Designing a minibinder for an EXLDI protein

The target is an EXLDI protein from Actinomycetes, or possibly one domain of it.

Target sequence: MCKYTYMPNKTIYVSATDLPIFEQAAAMAGGLSPAIAAALRMYVSNRSAGRADMERQRTDDDLIELDVAEGPARVRTRFRGERIAKLSQTLGLRRITFEVYRTAKSQFALYIVDRPDWSRWSQDSSMWEDPQTWEPSFTQVQDRSLQVFETMDELLAALPGDLVNAARFAIEGPSVRVLDI

Starting minibinder, 92 residues: SIEANLSVEEAMELVREAKERLLASEEPENLAILVMVNPLTRAVEVDIVPISEADEDYDDEDGLYPIGFVPAKHLKYLFEVSEINLRYAFGE

Structure prediction before any mutation:
């Protein structure tokens, strides 16, 4: 944890909308500096101690649930995070999707689904004339894998080369800050 | 909830019922039959879905996954596709 022995003067901008609460806090704390210090201690304490509590109180919006293949079985896998990219490609009669998540622990999770391309089943009558295209060694072969990476470079190395640029753009994007106003 | 421990024969009954419902639908040519299984529990779900949703992920929270997607215009293959894949999924 951070230790400090000296706190230099700091200047902050206070909007006209926020000014009344700054004045009220200063009156309550006997000065602006002690009010800010108390508020920051509460903020840091809540984020440090309350991370697990916040995750327990989070709605299903932050909870990611995925089925991961373990041989012939699927294991329901859960973590907190956000999907930040979804990419796909078609290889013959198969569709492969790649979903990238940023986890609550600031890692990257890559979820890959390799399955039959059902749109080909609806569009291509010739596949129905070949029973091998629908036999179980094809239709029930699916890879639903989840891999976790510490860095984006490790994640991108796990993608097919023709998807790397699209994934990088989807993950990093332009340097755009979304303001909550 | 009742665990679904279906035989292949019981599952094929669901497939047959789904075919009858699809053919009775208002615009059957735009529909497909989706067969999903959980090979561990032998749960089977047979749904009628629009063909336009062929690219959807049909994941189910109960561990079911698709083993067949049969458009209305190819229904003559429905029973063969369903039975061979159900027998495989059930270890037959």
């Amino acid at each position: 944890m951070c230790k400090y022995t000296y706190m230099p003067n700091k200047t902050i901008y206070v909007s006209a909308t926020d000014l009344p609460i700054f004045e009220q806090a200063a009156a309550m704390a006997g000065g602006l500096s002690p009010a800010i210090a108390a508020a920051l201690r509460m903020y840091v304490s809540n984020r440090s101690a309350g991370r697990a509590d916040m995750e327990r109180q989070r709605t299903d919006d932050d909870l990611i649930e995925l089925d991961v293949a373990e041989g012939p079985a699927r294991v329901r896998t859960r973590f907190r995070g956000e999907r930040i990219a979804k990419l796909s490609q078609t290889l013959g009669l198969r569709r492969i999707t790649f979903e990238v998540y940023r986890t609550a622990k600031s890692q990257f999770a890559l979820y890959i689904v390799d399955r039959p391309d059902w749109s080909r089943w609806s569009q291509d009558s010739s596949m129905w004339e070949d029973p091998q295209t629908w036999e179980p060694s094809f239709t029930q072969v699916q890879d639903r894998s989840l891999q976790v990476f510490e860095t984006m470079d490790e994640l991108l190395a796990a993608l097919p080369g023709d998807l790397v640029n699209a994934a990088r753009f989807a993950i990093e994007g332009p340097s755009v800050r979304v303001l909550d106003i | 909830s009742i665990e679904a421990n279906l035989s292949v024969e019981e599952a094929m009954e669901l497939v047959r019922e789904a075919k009858e419902r699809l053919l009775a639908s208002e615009e059957p040519e735009n529909l497909a039959i989706l067969v999903m299984v959980n090979p561990l529990t032998r749960a089977v779900e047979v749904d009628i879905v629009p063909i336009s949703e062929a690219d959807e992920d049909y994941d189910d929270e109960d561990g079911l996954y698709p083993i067949g997607f049969v458009p209305a215009k190819h229904l003559k293959y429905l029973f063969e596709v369903s039975e061979i894949n159900l027998r495989y999924a059930f270890g037959e």

The site on the target includes a helical stretch bearing W118, W121, W128, W134, P136 and Q140, alongside strands that present R74, R95, R115 and R144. All structures and binding changes here are computational predictions, not observations. Each variant is made from the running best and compared with it.

Q: What happens with the binder mutations K73I and A89S?

A: Predicted affinity is about the same, so neither is kept. Loop residue K73 only grazes target S122 and S125, and isoleucine finds no lasting partner. In helix 2, serine turns a faint contact with target Q140 into a hydrogen bond, with no net benefit for the pair.

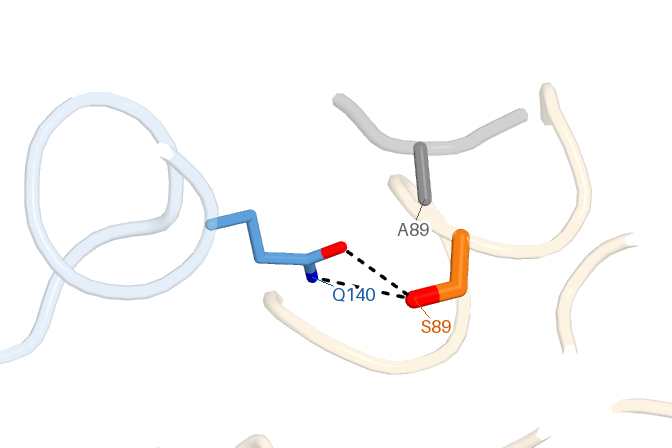
A89S beside target Q140, with the old side chain gray, the new one orange and target residues blue. Here and below, any dashes link polar atoms that lie close in one sampled model; the text counts only contacts that most of the models share.

Q: How do D55Y, E56W and V70W fare?

A: The variant comes out far behind in the prediction and is dropped. Loop residue D55 normally forms a salt bridge with target R95 and a hydrogen bond with S119, E56 skims target R115, and V70, in strand 3, rests on target W128. Large aromatics may crowd these spots while removing useful charge, but no reliable complex emerges to show this.

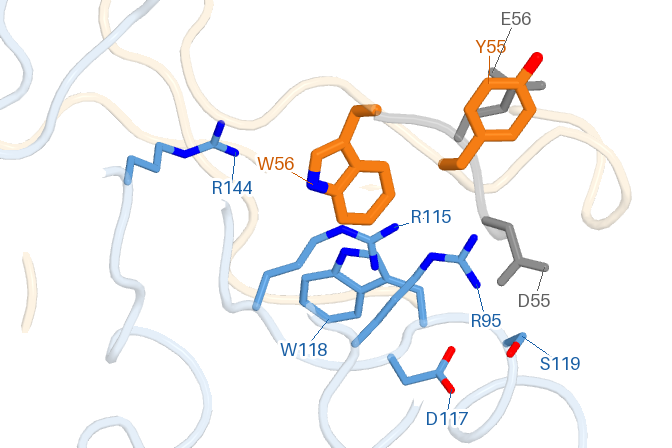
D55Y and E56W near target R95, R115 and S119.

Q: What about L40F, E61D and D62L, all in loops?

A: This variant is inferior by the score and is set aside. F40 touches target P72 instead of A73. D61 replaces a backbone hydrogen bond to target R76 with a salt bridge, while L62 loses a marginal contact there. Elsewhere, binder D55 loses its bond to target S119 and binder F69 leaves target W121, which may outweigh the new charge pair.

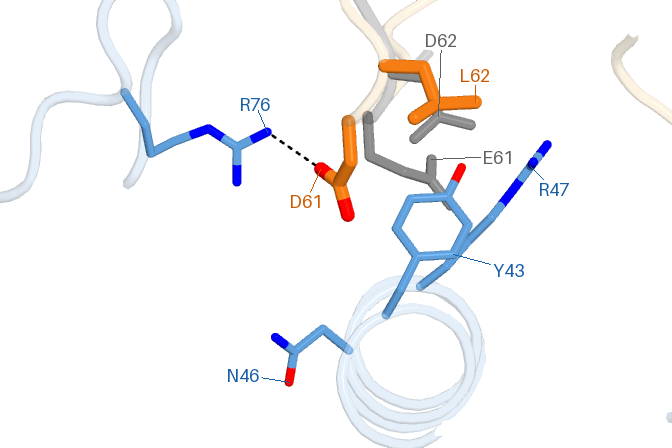
E61D and D62L with target Y43, N46, R47 and R76.

Q: What do I67E and Y88R do?

A: Predicted affinity is lower, and the starting design stays. I67 in strand 3 and Y88 in helix 2 both lie against target Q140. Glutamate turns instead to a salt bridge with target R74, while arginine bonds to the backbone of target P136 and touches V141. The new polar links apparently do not repay the lost packing around Q140.

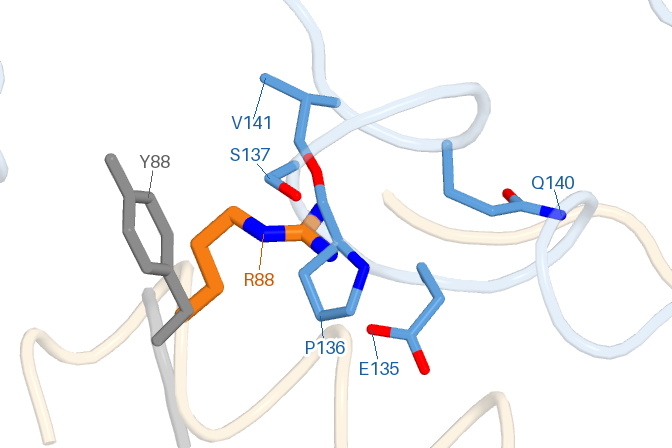
Y88R with target P136, Q140 and V141.

Q: How does strand 3 respond to F69Q and P71F?

A: The pair is far inferior by the score and is discarded, with no dependable placement on the target. F69 had covered target W118 and W121, and P71 had nestled against target S122 and W128. Glutamine may be too polar for the tryptophan rings, or phenylalanine too large for the proline's space.

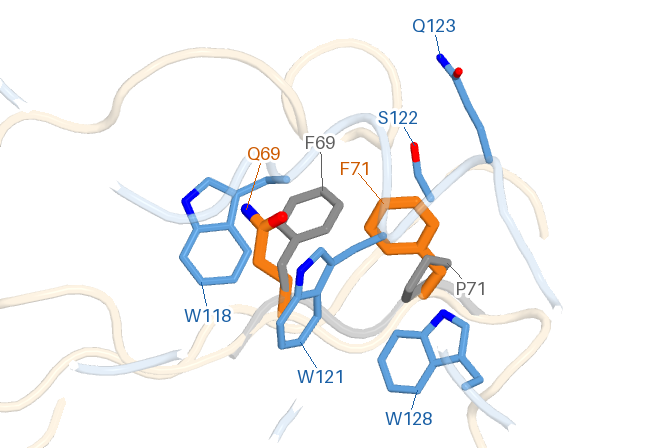
F69Q and P71F among target W118, W121, S122 and W128.

Q: What follows from D57E, Y77Q and N85V?

A: Predicted affinity is much lower, the binding geometry is uncertain, and none is retained. Loop residue D57 had paired with target R115, and Y77 in helix 2 had leaned on target W128. N85 had hydrogen-bonded to target T139, Q140 and the W134 backbone. Valine's side chain cannot make such bonds, a plausible cost, though the other mutations may contribute.

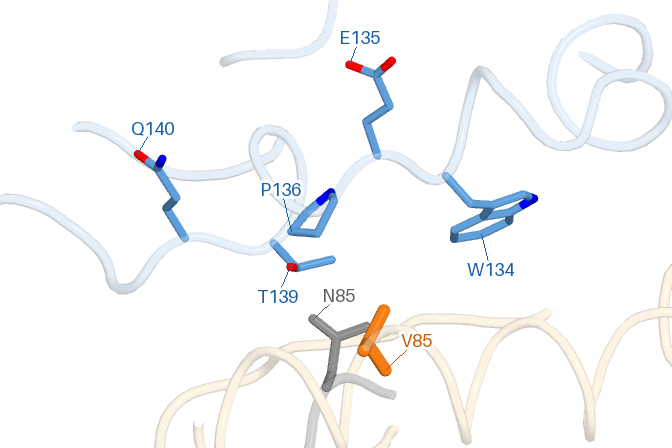
N85V beside target W134, P136, T139 and Q140.

Q: Where do Y65M and F69V, both in strand 3, lead?

A: The variant comes out far ahead in the prediction and becomes the running best. Y65 had touched target R74 and Q142 and hydrogen-bonded to Q140; flexible methionine lies along Q140 and Q142. V69 keeps contact with target W118 but gives up W121, and binder D57 gains a salt bridge to target R144. Slimmer nonpolar side chains may let the strand seat better, though neither mutation is tested alone.

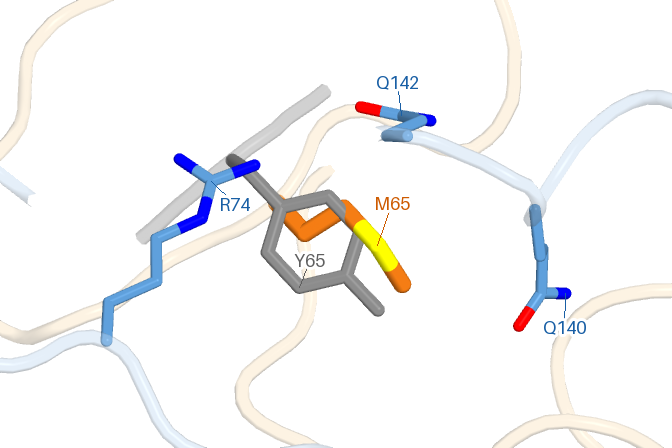
Y65M with target R74, Q140 and Q142.

Q: What if M65Y and V69F are combined with N85Q?

A: Predicted affinity is far lower, so M65, V69 and N85 remain. The restored aromatics return to their earlier partners, target R74 and Q142 for Y65, and W118 and W121 for F69. Q85 reproduces the hydrogen bonds N85 made in the starting design. Undoing the previous gain could explain the drop without any harm from glutamine.

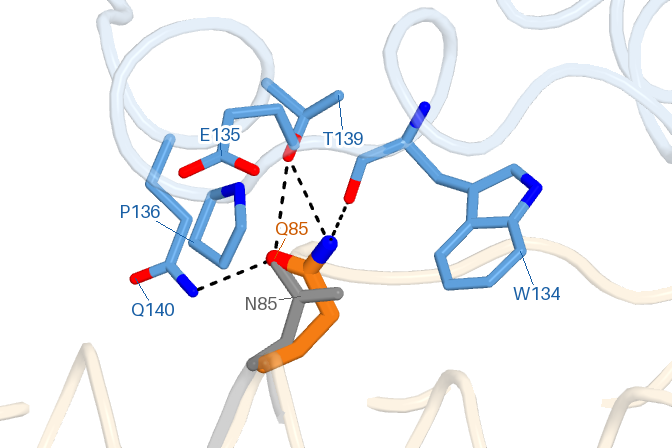
N85Q beside target W134, P136, T139 and Q140.

Q: How do I51M, D55S and Y77W compare?

A: They come out well behind in the prediction, a large loss, and are not kept. Loop residue M51 touches target S122 more fully, and W77 meets target W128 and W134 just as tyrosine did. S55 stays against target S119 but loses a backbone hydrogen bond to R115. The bridge from binder D57 to target R144 also disappears. These shifts do not clearly explain so large a fall.

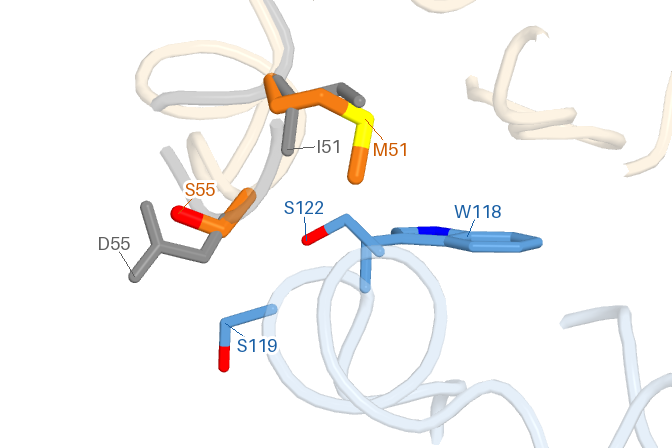
D55S and I51M near target W118, S119 and S122.

Q: What is the effect of M65R, V69F and I84S?

A: By the score, the variant is greatly inferior, leaving the running best unchanged. R65 abandons target Q140 and Q142 for a bond to the P72 backbone, placing its positive charge near target R74, where repulsion is likely. F69 again spans target W118 and W121. In helix 2, small, polar S84 hardly reaches target P136, which isoleucine had covered.

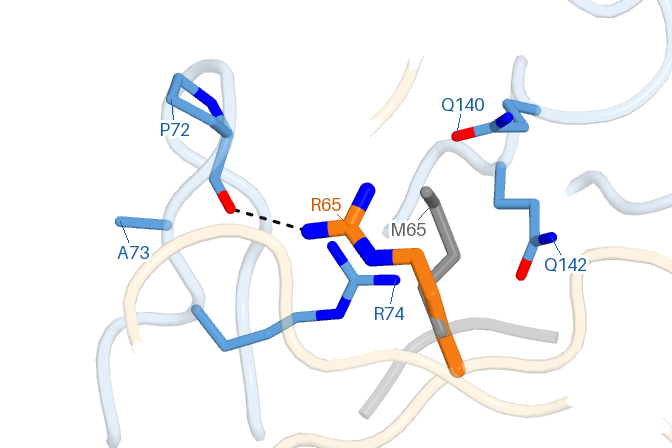
M65R with target P72, R74, Q140 and Q142.

Q: What comes of I67L and G68A in strand 3?

A: The prediction is essentially level, and neither is carried forward. Leucine meets target Q140 as isoleucine did, and alanine's methyl firms up a slight contact with target W121. The strand seems to tolerate these modest nonpolar changes together.

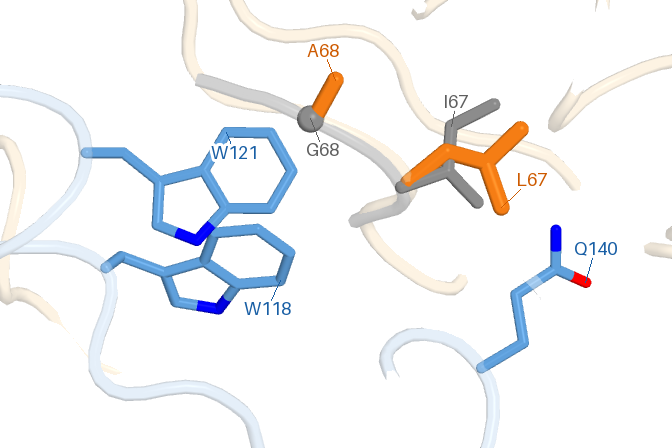
I67L and G68A with target W118, W121 and Q140.

Q: And I67L with V70I and P71L?

A: This combination is far inferior by the score and is dropped, without a trustworthy model of the complex. V70 had rested on target W128, and P71 on target W121, S122 and W128. Since I67L was tolerated in the previous variant, suspicion falls on extra bulk at 70 or 71, or on losing proline's backbone constraint.

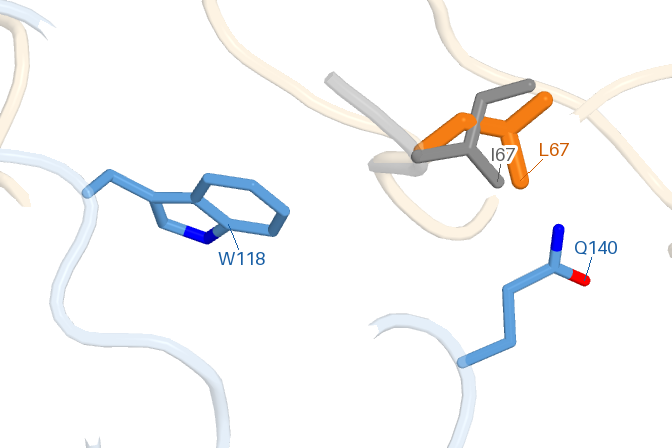
I67L with target W118 and Q140.

Q: What do A54L, D59N and P66M bring?

A: Predicted affinity is higher, making this the running best. Loop residue D59 had sat near target D67, another negative charge; neutral asparagine lies against target R115 and hydrogen-bonds to W118. M66 preserves proline's contact with target W118 and backbone bond to Q142, while L54 remains peripheral. Binder E56 gains a salt bridge to target R95, though binder D55 and D57 lose contacts. Relieving repulsion is a plausible reason, but the mutations share the credit.

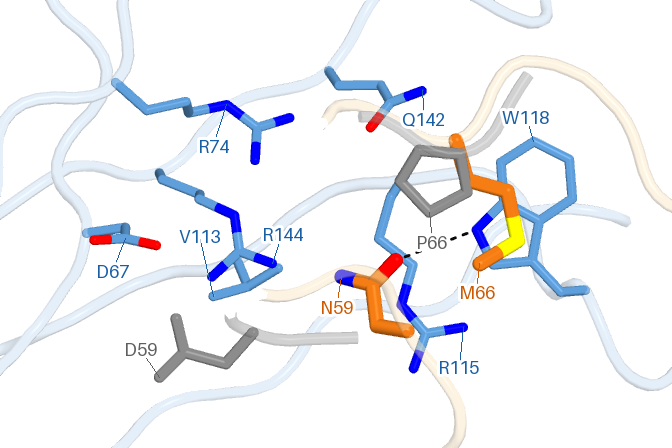
P66M and D59N with target D67, R115, W118 and Q142.

Q: How about M66F and A89E?

A: The pair falls far behind in the prediction and is discarded, with no convincing docked structure. A rigid ring may fit beside target W118 less well than methionine or proline. Alternatively, glutamate may be unwelcome where alanine only brushed target Q140.

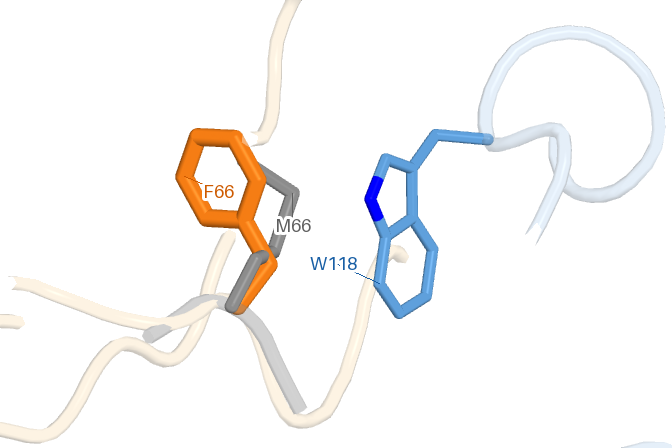
M66F beside target W118.

Q: What results from E56Q, E80D and Y88K?

A: Predicted affinity is much lower, no placement is reliable, and the running best stands. Glutamine cannot keep E56's salt bridge to target R95. In helix 2, shorter aspartate may fall short of target W134, and lysine removes the ring lying on target P136 and Q140. Any of these could matter.

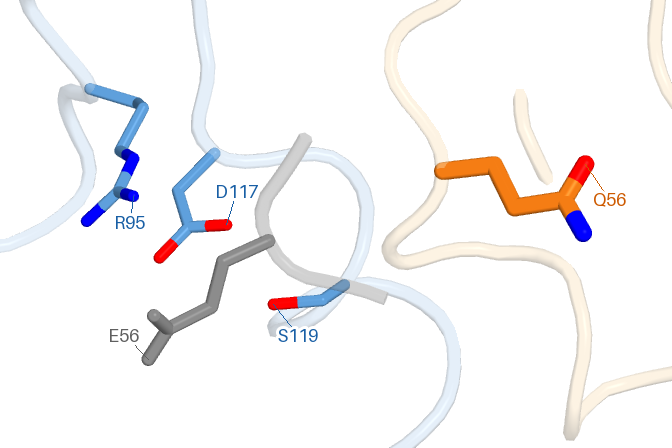
E56Q near target R95, D117 and S119.

The overall best carries A54L, D59N, Y65M, P66M and F69V. It is far superior to the start by the score, and its interface is predicted with confidence.

Final sequence: SIEANLSVEEAMELVREAKERLLASEEPENLAILVMVNPLTRAVEVDIVPISELDEDYNDEDGLMMIGVVPAKHLKYLFEVSEINLRYAFGE

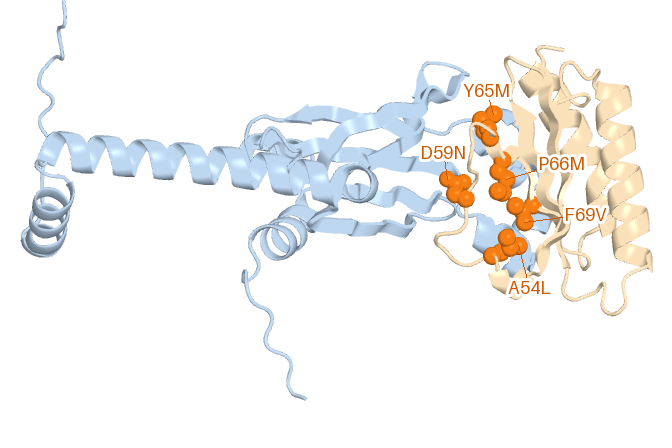
The final complex, with the target pale blue, the binder pale orange and side chains that differ from the start as orange spheres.

Because mutations came in groups, preferences at single positions are inferences. The predictions favor a nonpolar strand 3: flexible methionines at 65 and 66 against target Q140, Q142 and W118, isoleucine or leucine at 67, and compact V69, V70 and P71 against target W118, W121 and W128.

In helix 2, they favor keeping Y77, E80 and V81 against target W128 and W134, nonpolar I84 and aromatic Y88 over target P136, and a hydrogen-bonding amide at 85 for target T139 and Q140. In the loop, acidic E56, D57 and D60 complement target K86, R95, R74 and R144, with neutral asparagine at 59.

The predictions argue against extra bulk at 70 and 71, aromatics at 65, 66 and 69, like charges near target R74 or D67, and trading the packing at 67 and 88 for charged side chains.